Substitutions in a nanobody designed against a Rotaria protein-disulfide reductase

The target is a protein-disulfide reductase from unclassified Rotaria, possibly a single domain of it: MIFSELLGETLLQNNDSGNESNEISTNQLNGKTVALYFSAHWCPPCRNFTSKLAKIFKEIKNELKDKFDIVFISCDEDQASFDEYFKEMPWKALPFSGILDRSFIFK

The starting binder is a nanobody (VHH), numbered sequentially like the target: QVQLQESGGGLVQAGGSLRLSCAVSGITDNNYVMYWYRQAPGKQRELVAIIYRRGTTNYADSAKGRFTISRDNTKNTVYLQMDNLKPEDTAVYYCNAFYELGNYWGQGTQVTVSS

A model of the two together, with the target as the first chain:
């Protein structure tokens, strides 16, 4: 419930292979510790870090994933850049259309 | 190190205009996205406008048609032109930059719109 006030009602999640994404309820974050990951495809240091973080996140046991998650908050300029970059991520994302609704994230 | 400094706030009558500036130091390649936020007393901080590296902009509904964000890369400065100001625009205005995995904030500048 608290996360939906911060992030809106809907997040994106990739399937296991990373070739397609679905809308899911933000309520799936309830009870977890959540890291907000600000990143952009145009940012080379970001892409390098994303690659390393994705590997670590995939190696975490399911029990830790039940207690922890990451939500990608895009600083990309358009939907296409967001879509391409998010394919590299095994965690959740704020929909690109939700950029203007994230006003309280930076309190 | 990256630093942001807002200026241009003040007291203005309803219907008036102000231009806020956000001076950026510590970034020389212009590869940052700039956001303007505002926070009224007792309210959550809200996004007002975005300007991306290549100049594309986005605005919150409350700002559309009245506010214009722009950037001057030669001065390393981002502006928020605020026209037709209303008492509800009274807030502390902050600039925020995303640069190389970092988020940087200015200290804020007060805008007060009197009726």
């Amino acid at each position: 419930m608290i996360f939906s006030e911060l992030l809106g009602e809907t997040l994106l999640q990739n399937n296991d292979s990373g070739n397609e994404s679905n809308e899911i309820s933000t309520n799936q974050l309830n009870g977890k510790t959540v890291a907000l990951y600000f990143s952009a495809h145009w940012c080379p240091p970001c892409r390098n870090f994303t690659s390393k973080l994705a590997k670590i996140f995939k190696e975490i046991k399911n029990e830790l994933k039940d207690k922890f998650d990451i939500v990608f908050i895009s600083c990309d300029e358009d939907q296409a850049s967001f879509d391409e970059y998010f394919k590299e991520m095994p965690w959740k994302a704020l929909p690109f259309s939700g950029i203007l609704d994230r006003s309280f994230i930076f309190k | 190190q990256v630093q942001l400094q807002e200026s241009g706030g003040g007291l203005v009558q309803a219907g008036g205009s102000l231009r806020l500036s956000c001076a950026v130091s510590g970034i020389t390649d212009n590869n940052y996205v700039m956001y303007w936020y505002r926070q009224a007393p007792g309210k959550q901080r809200e996004l007002v406008a975005i300007i991306y590296r290549r100049g594309t902009t986005n605005y919150a509904d409350s700002a559309k048609g009245r506010f214009t964000i722009s950037r001057d890369n030669t001065k390393n400065t981002v502006y928020l032109q605020m026209d037709n100001l209303k008492p509800e625009d009274t807030a502390v205005y902050y600039c925020n930059a995303f640069y190389e995995l970092g988020n940087y904030w200015g200290q804020g500048t007060q805008v007060t719109v009197s009726s």

All structures and binding effects described here are computational predictions, not measurements.

Candidate 1. The substitution p.Tyr52Trp alters a CDR2 tyrosine that lies against target Asp76 and Glu77 in the starting design, which is the initial reference. It appears inconsequential for predicted binding. Trp52 keeps these contacts and reaches target Cys75, and binder Asn31 meets target Trp42, but binder Ile50 loses target Leu100. The loop seems to accommodate either aromatic side chain, with gains and losses perhaps cancelling. The reference is unchanged.

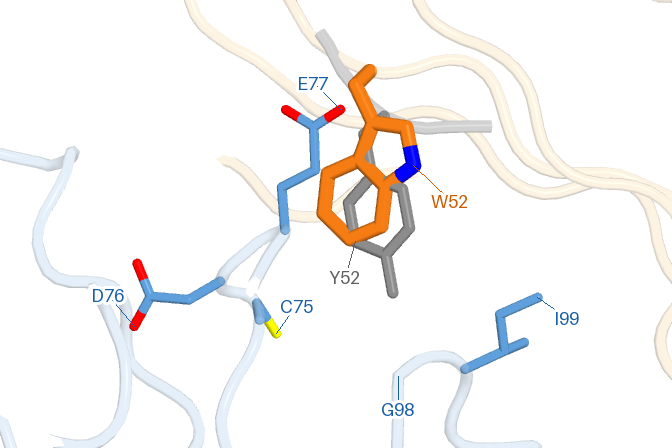
Close-up of p.Tyr52Trp near Cys75, Asp76 and Glu77, with the old side chain gray, the new one orange and target residues blue. Each close-up shows one of several predicted models, with close polar atoms joined by dashes; the discussion ignores those that don't recur across predictions.

Candidate 2. In CDR3, p.Leu101Asn replaces a leucine in contact with target Tyr37, Cys46 and Phe49. Predicted binding goes down sharply, and the binder can no longer be placed reliably on the target. Asparagine is close to leucine in size, so the likely fault is a polar amide on a hydrophobic patch. Leu101 stays.

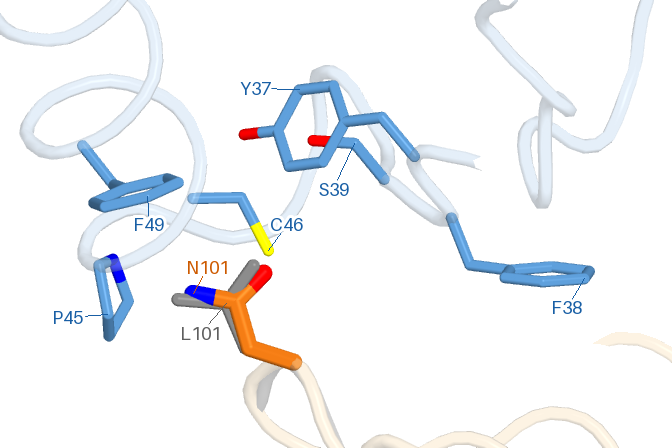
The p.Leu101Asn variant laid onto the reference pose, with target Tyr37, Cys46 and Phe49.

Candidate 3. Here p.Tyr59Phe is paired with p.Phe98Trp. Tyr59 in CDR2 only grazes target Leu100, whereas Phe98 in CDR3 nestles among target Phe38, Ser39, Trp42, Cys46 and Cys75. Binding drops steeply, per the model, and no dependable pose emerges. An indole may be too large for the space Phe98 fills, although loss of the Tyr59 hydroxyl could also matter. Neither substitution is kept.

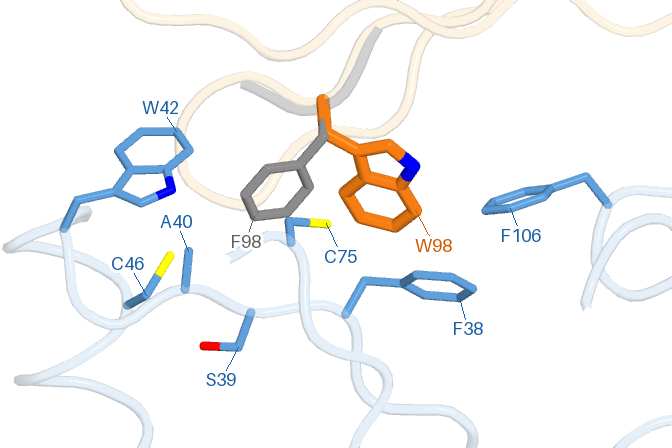
The p.Phe98Trp substitution laid onto the reference pose, with target Phe38, Ser39, Trp42, Cys46 and Cys75.

Candidate 4. A change is made in CDR3, p.Asn103Phe, where the asparagine has only slight contact with target Phe38. The predicted outcome for binding is an improvement. Phe103 settles against target Phe38, Arg102 and Phe106. Its ring probably covers nonpolar surface that the short, polar asparagine leaves exposed. This candidate becomes the reference.

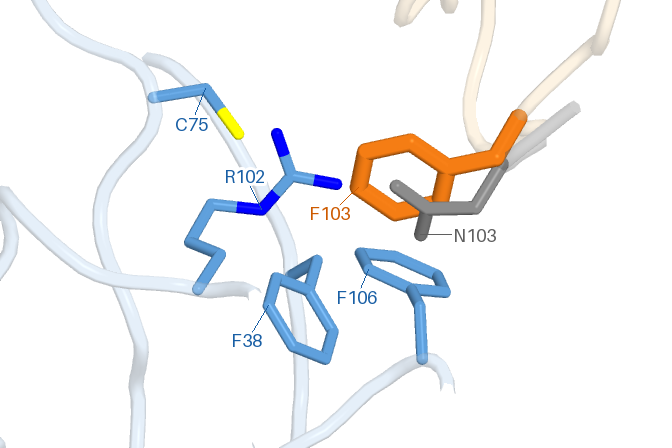
Close-up of p.Asn103Phe with target Phe38, Arg102 and Phe106.

Candidate 5. The p.Thr56Arg substitution replaces a CDR2 threonine that brushes target Glu77. It reduces predicted affinity for the target. Arg56 rests against Glu77 and hydrogen-bonds to its backbone, but forms no salt bridge, and binder Val33 loses target Trp42. Accommodating the long side chain may shift the binder at a cost the new bond does not repay. Thr56 is retained.

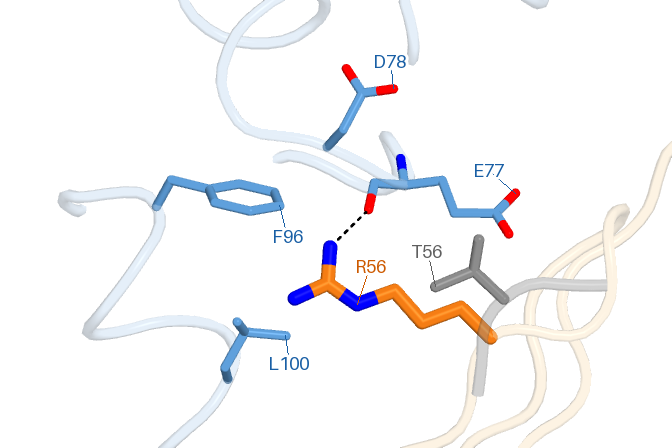
Close-up of p.Thr56Arg with target Glu77, Asp78, Phe96 and Leu100.

Candidate 6. The substitution p.Gly55Lys falls at a CDR2 position with no consistent target contact. It appears to make little difference to predicted binding. Lys55 likewise finds no lasting partner and presumably faces solvent, while the loss of contact between binder Phe103 and target Phe106 carries no evident penalty. The reference keeps Gly55.

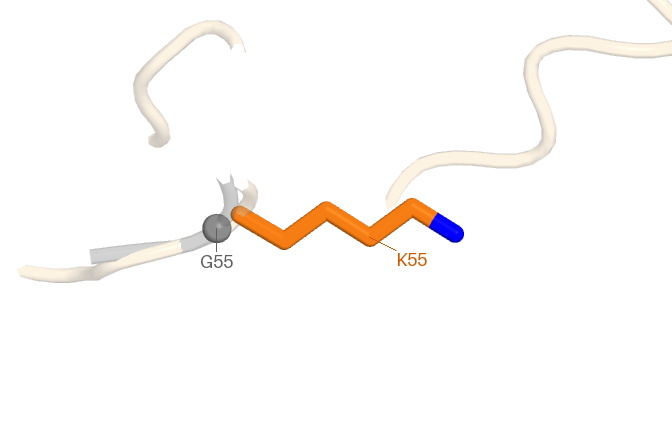
Close-up of p.Gly55Lys, with no target residue near enough to be drawn.

Candidate 7. This candidate combines p.Tyr32Ala and p.Glu100Phe. Tyr32 in CDR1 is in marginal contact with target Trp42, and Glu100 in CDR3 leans on target Pro45. Computed binding goes down markedly, and the pose becomes uncertain. Removing the tyrosine ring may deprive the binder's loops of support, or the phenylalanine may fit poorly beside Pro45. The two effects cannot be separated, and both substitutions are dropped.

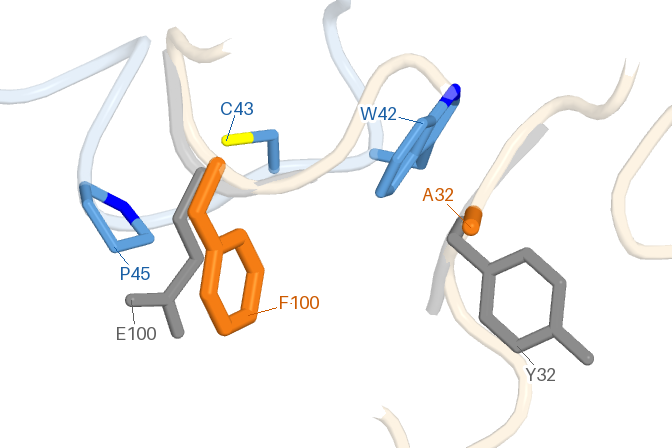
Close-up of p.Glu100Phe and p.Tyr32Ala with target Trp42, Cys43 and Pro45.

Candidate 8. Here p.Asn30His is paired with p.Arg53Gln. Asn30 in CDR1 has no persistent target contact, while Arg53 in CDR2 lies against target Trp42 and forms a salt bridge with target Glu77. Binding rises, per the model. His30 also stays clear of the target, and Gln53 keeps the Trp42 contact but gives up the salt bridge. That ion pair is apparently dispensable, as exposed ones often are, but the contacts explain neither the gain nor which substitution supplies it. Both enter the reference.

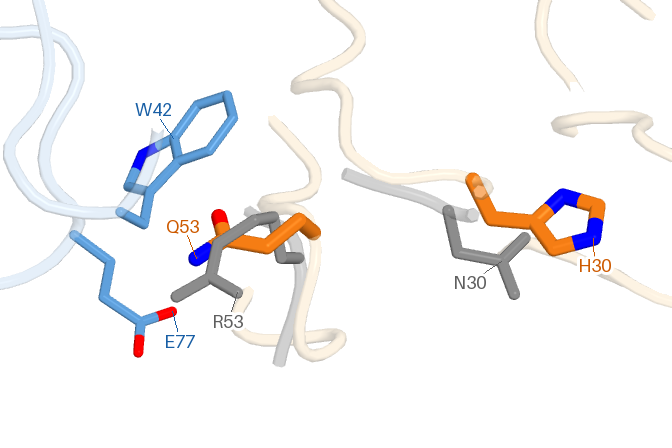
Close-up of p.Arg53Gln and p.Asn30His with target Trp42 and Glu77.

Candidate 9. Two changes are made in CDR3, p.Leu101Tyr and p.Phe103Trp. Leu101 contacts target Tyr37, Cys46 and Phe49, and Phe103 contacts target Phe38 and Phe106. The predicted outcome for binding is a decline. Tyr101 keeps Cys46 but trades Tyr37 and Phe49 for Pro45, while Trp103 keeps Phe38 and trades Phe106 for Cys75. Binder Arg54 and Thr56 also meet target Glu77. The larger rings probably seat less well in the hydrophobic patches, though either could be responsible. The reference stands.

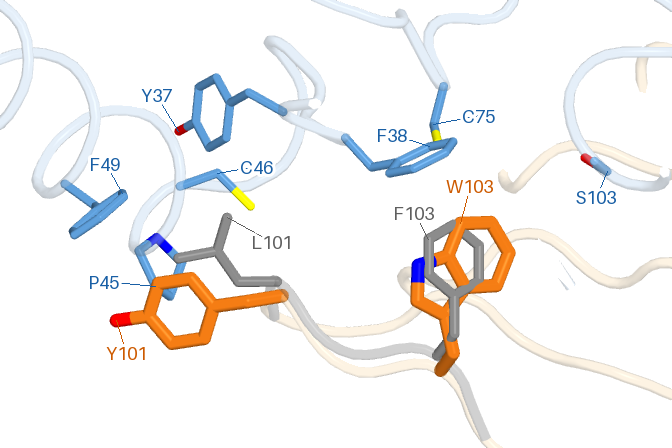
Close-up of p.Leu101Tyr and p.Phe103Trp with target Tyr37, Phe38, Pro45, Cys46, Phe49 and Cys75.

Candidate 10. The substitutions p.Tyr32Phe and p.Tyr52Leu replace, respectively, the tyrosine that grazes target Trp42 and the one that covers target Asp76 and Glu77. Together they greatly reduce predicted affinity, leaving no trustworthy pose. Leucine may lack the broad face that tyrosine and tryptophan present to the acidic loop, but a role for the Tyr32 hydroxyl cannot be excluded. Both tyrosines remain.

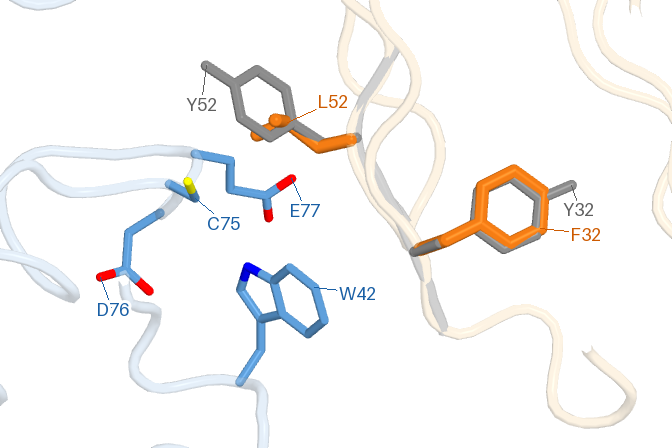
The p.Tyr52Leu and p.Tyr32Phe substitutions laid onto the reference pose, with target Trp42, Cys75, Asp76 and Glu77.

Candidate 11. This candidate combines p.Tyr52Arg, at the contact with target Asp76 and Glu77, and p.Phe103Trp, at the contact with target Phe38 and Phe106. The pair appears detrimental to predicted binding. Arg52 hydrogen-bonds to the Asp76 backbone and touches Glu77, binder Gln53 and Arg54 gain backbone hydrogen bonds with Glu77, and Trp103 keeps both aromatic partners. These contacts do not account for the decline. Arginine may be an imperfect stand-in for a ring, or Trp103, shared with candidate 9, may be too bulky. Neither is adopted.

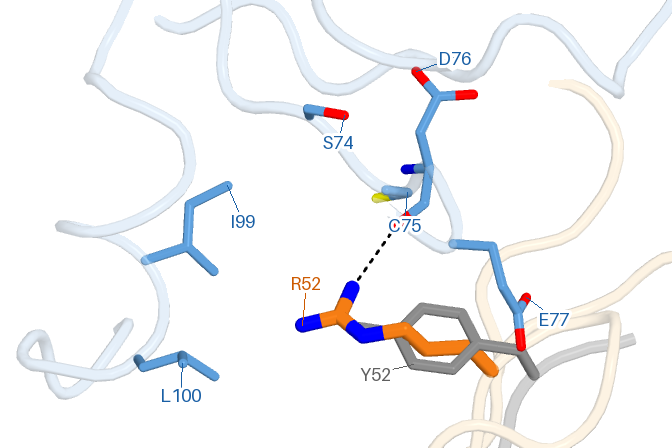
Close-up of p.Tyr52Arg with target Cys75, Asp76 and Glu77.

Candidate 12. The substitution p.Tyr52Ile alters only the residue lying against target Asp76 and Glu77. Predicted binding goes down severely, and the binder's placement is no longer reliable. With leucine also present in a poorly scoring candidate, this suggests that a compact aliphatic side chain cannot cover the loop as a long or aromatic one does. The reference keeps Tyr52.

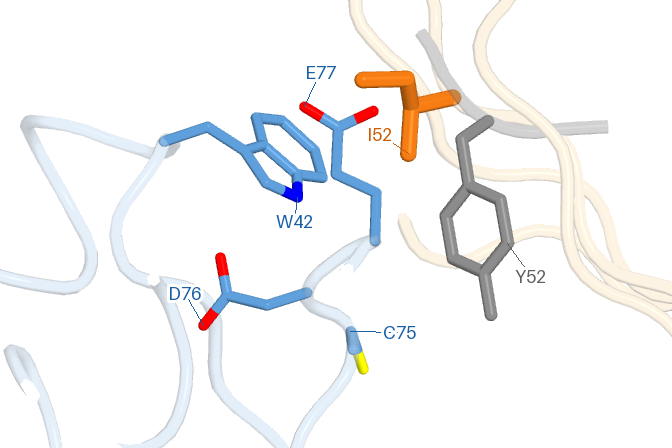
Close-up of p.Tyr52Ile with target Trp42, Cys75, Asp76 and Glu77.

Candidate 13. Here p.Asn31Asp is paired with p.Leu101Arg. Asn31 in CDR1 rests on target Trp42, and Leu101 sits against target Tyr37, Cys46 and Phe49. Binding drops heavily, per the model. Asp31 all but leaves Trp42, and Arg101 retains Cys46 and Phe49 but loses Tyr37, while binder framework residue Trp105 gains target Lys107. Both substitutions bring charge to largely nonpolar surfaces, where shedding water is likely to be costly. Both are discarded.

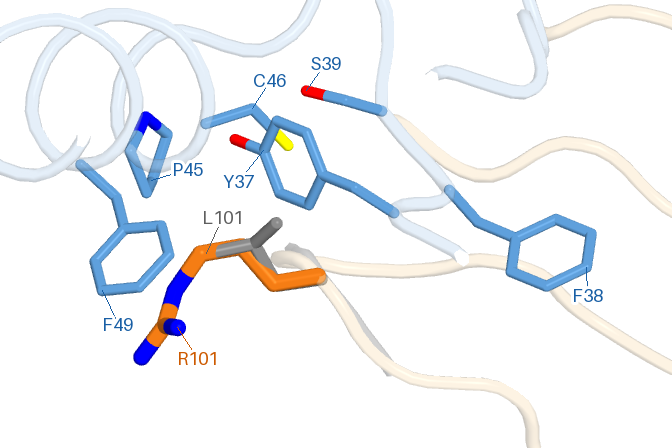
Close-up of p.Leu101Arg with target Tyr37, Cys46 and Phe49.

Candidate 14. Two changes are made in CDR2, p.Tyr52Trp and p.Asn58Trp. Tyr52 contacts target Asp76 and Glu77, while Asn58 only skims target Leu100. The predicted outcome for binding is an improvement. Trp52 keeps the loop contacts and adds a hydrogen bond to the backbone of target Cys75, and Trp58 lies against Leu100. Because p.Tyr52Trp alone is neutral in candidate 1, hydrophobic cover of Leu100 is a plausible source of the gain. However, the background differs and the Cys75 bond is new, so both may contribute. This candidate becomes the reference.

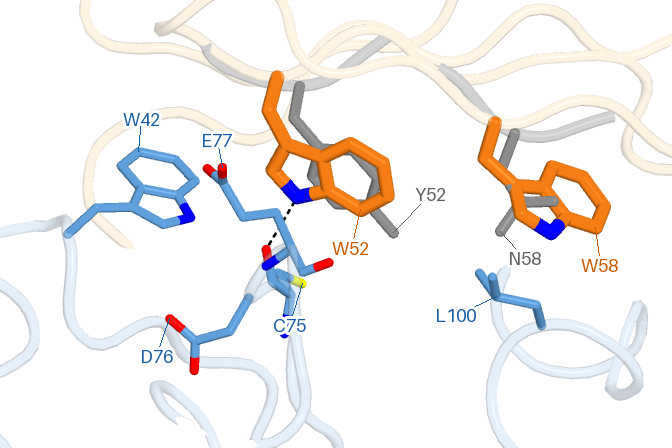
Close-up of p.Tyr52Trp and p.Asn58Trp with target Cys75, Asp76, Glu77 and Leu100.

Candidate 15. The substitutions p.Tyr32Asp and p.Glu100Leu replace the tyrosine at the edge of target Trp42 and the glutamate against target Pro45. They strongly reduce predicted affinity. The new residues make much the same contacts as the old, while binder Asn31 loses Trp42 and binder Leu101 gains target Ser39. These small shifts hardly explain so large a decline. Tyr32 or Glu100 may help shape the binder's loops, but neither is tested alone. The reference is unchanged.

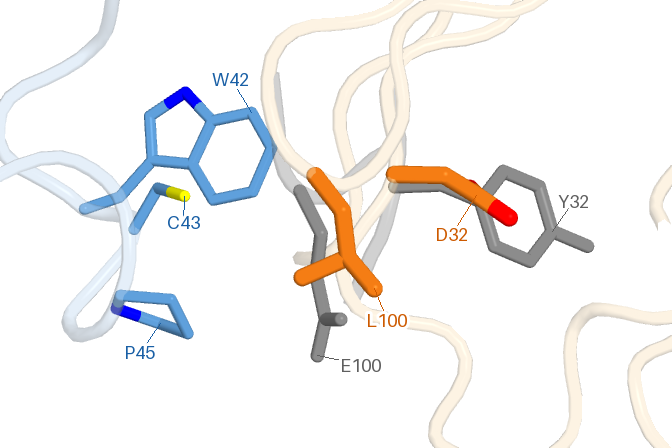
Close-up of p.Glu100Leu and p.Tyr32Asp with target Trp42, Cys43 and Pro45.

Candidate 16. This candidate combines p.Trp58Asp, at the contact with target Leu100, and p.Leu101Phe, at the contact with target Tyr37, Cys46 and Phe49. The pair appears detrimental to predicted binding. Asp58 gives up Leu100 and places a negative charge near target Glu77, and Phe101 exchanges Tyr37 for Pro45. Binder Trp52 loses its hydrogen bond to Cys75 and binder Phe98 loses Cys46, although binder Ile50 gains target Ile99. Charge repulsion and a poorer fit of the ring are both plausible causes. Neither substitution is kept.

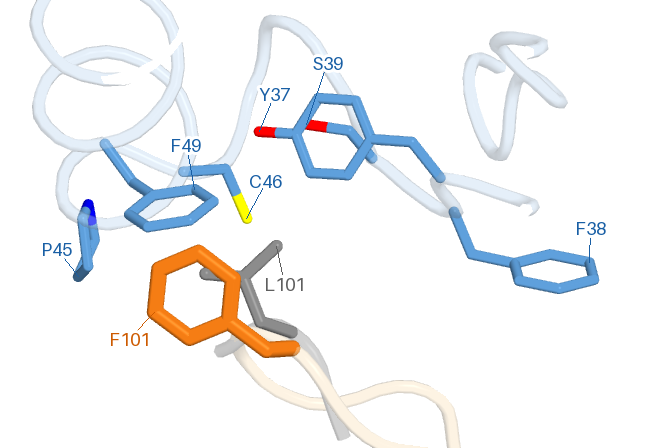
Close-up of p.Leu101Phe with target Tyr37, Pro45, Cys46 and Phe49.

The best design overall is candidate 14, which carries p.Asn30His, p.Tyr52Trp, p.Arg53Gln, p.Asn58Trp and p.Asn103Phe. It is predicted to bind far better than the starting design, and its interface is modelled with confidence.

Its sequence is: QVQLQESGGGLVQAGGSLRLSCAVSGITDHNYVMYWYRQAPGKQRELVAIIWQRGTTWYADSAKGRFTISRDNTKNTVYLQMDNLKPEDTAVYYCNAFYELGFYWGQGTQVTVSS

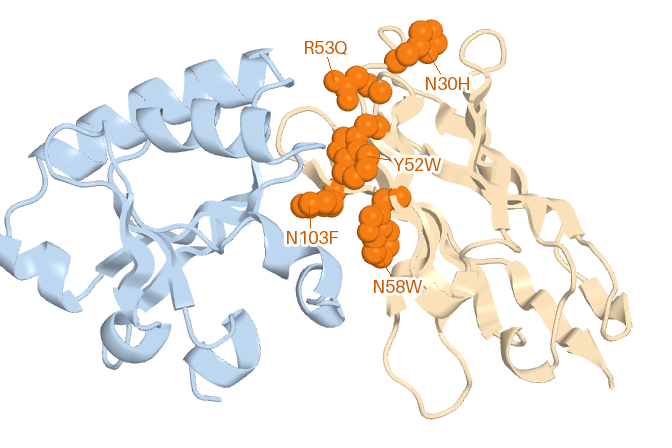
The whole final complex, with the target pale blue, the binder pale orange and the side chains that differ from the start as orange spheres.

Against this target, the predictions favor a well-fitted hydrophobic CDR3. Binder Phe98 sits among target Phe38, Ser39, Trp42, Cys46 and Cys75, binder Leu101 against target Tyr37, Cys46 and Phe49, and binder Phe103 against target Phe38. Every candidate that puts a polar, charged or aromatic residue at 101, or tryptophan at 98 or 103, fares worse, though most carry a second substitution.

In CDR2, they favor an aromatic residue at 52 along the target's Cys75 to Glu77 loop, tryptophan at 58 against target Leu100, and threonine at 56, which hydrogen-bonds to target Glu77 in the final model. Aliphatic residues at 52 and an acid at 58 are best avoided, and adding arginine near the acidic loop brings no predicted benefit. Around target Trp42, the predictions favor the uncharged binder residues Asn31, Val33 and Gln53. They also favor leaving binder Tyr32 and Glu100 in place despite their modest contacts, since every candidate that alters either is predicted to bind far worse.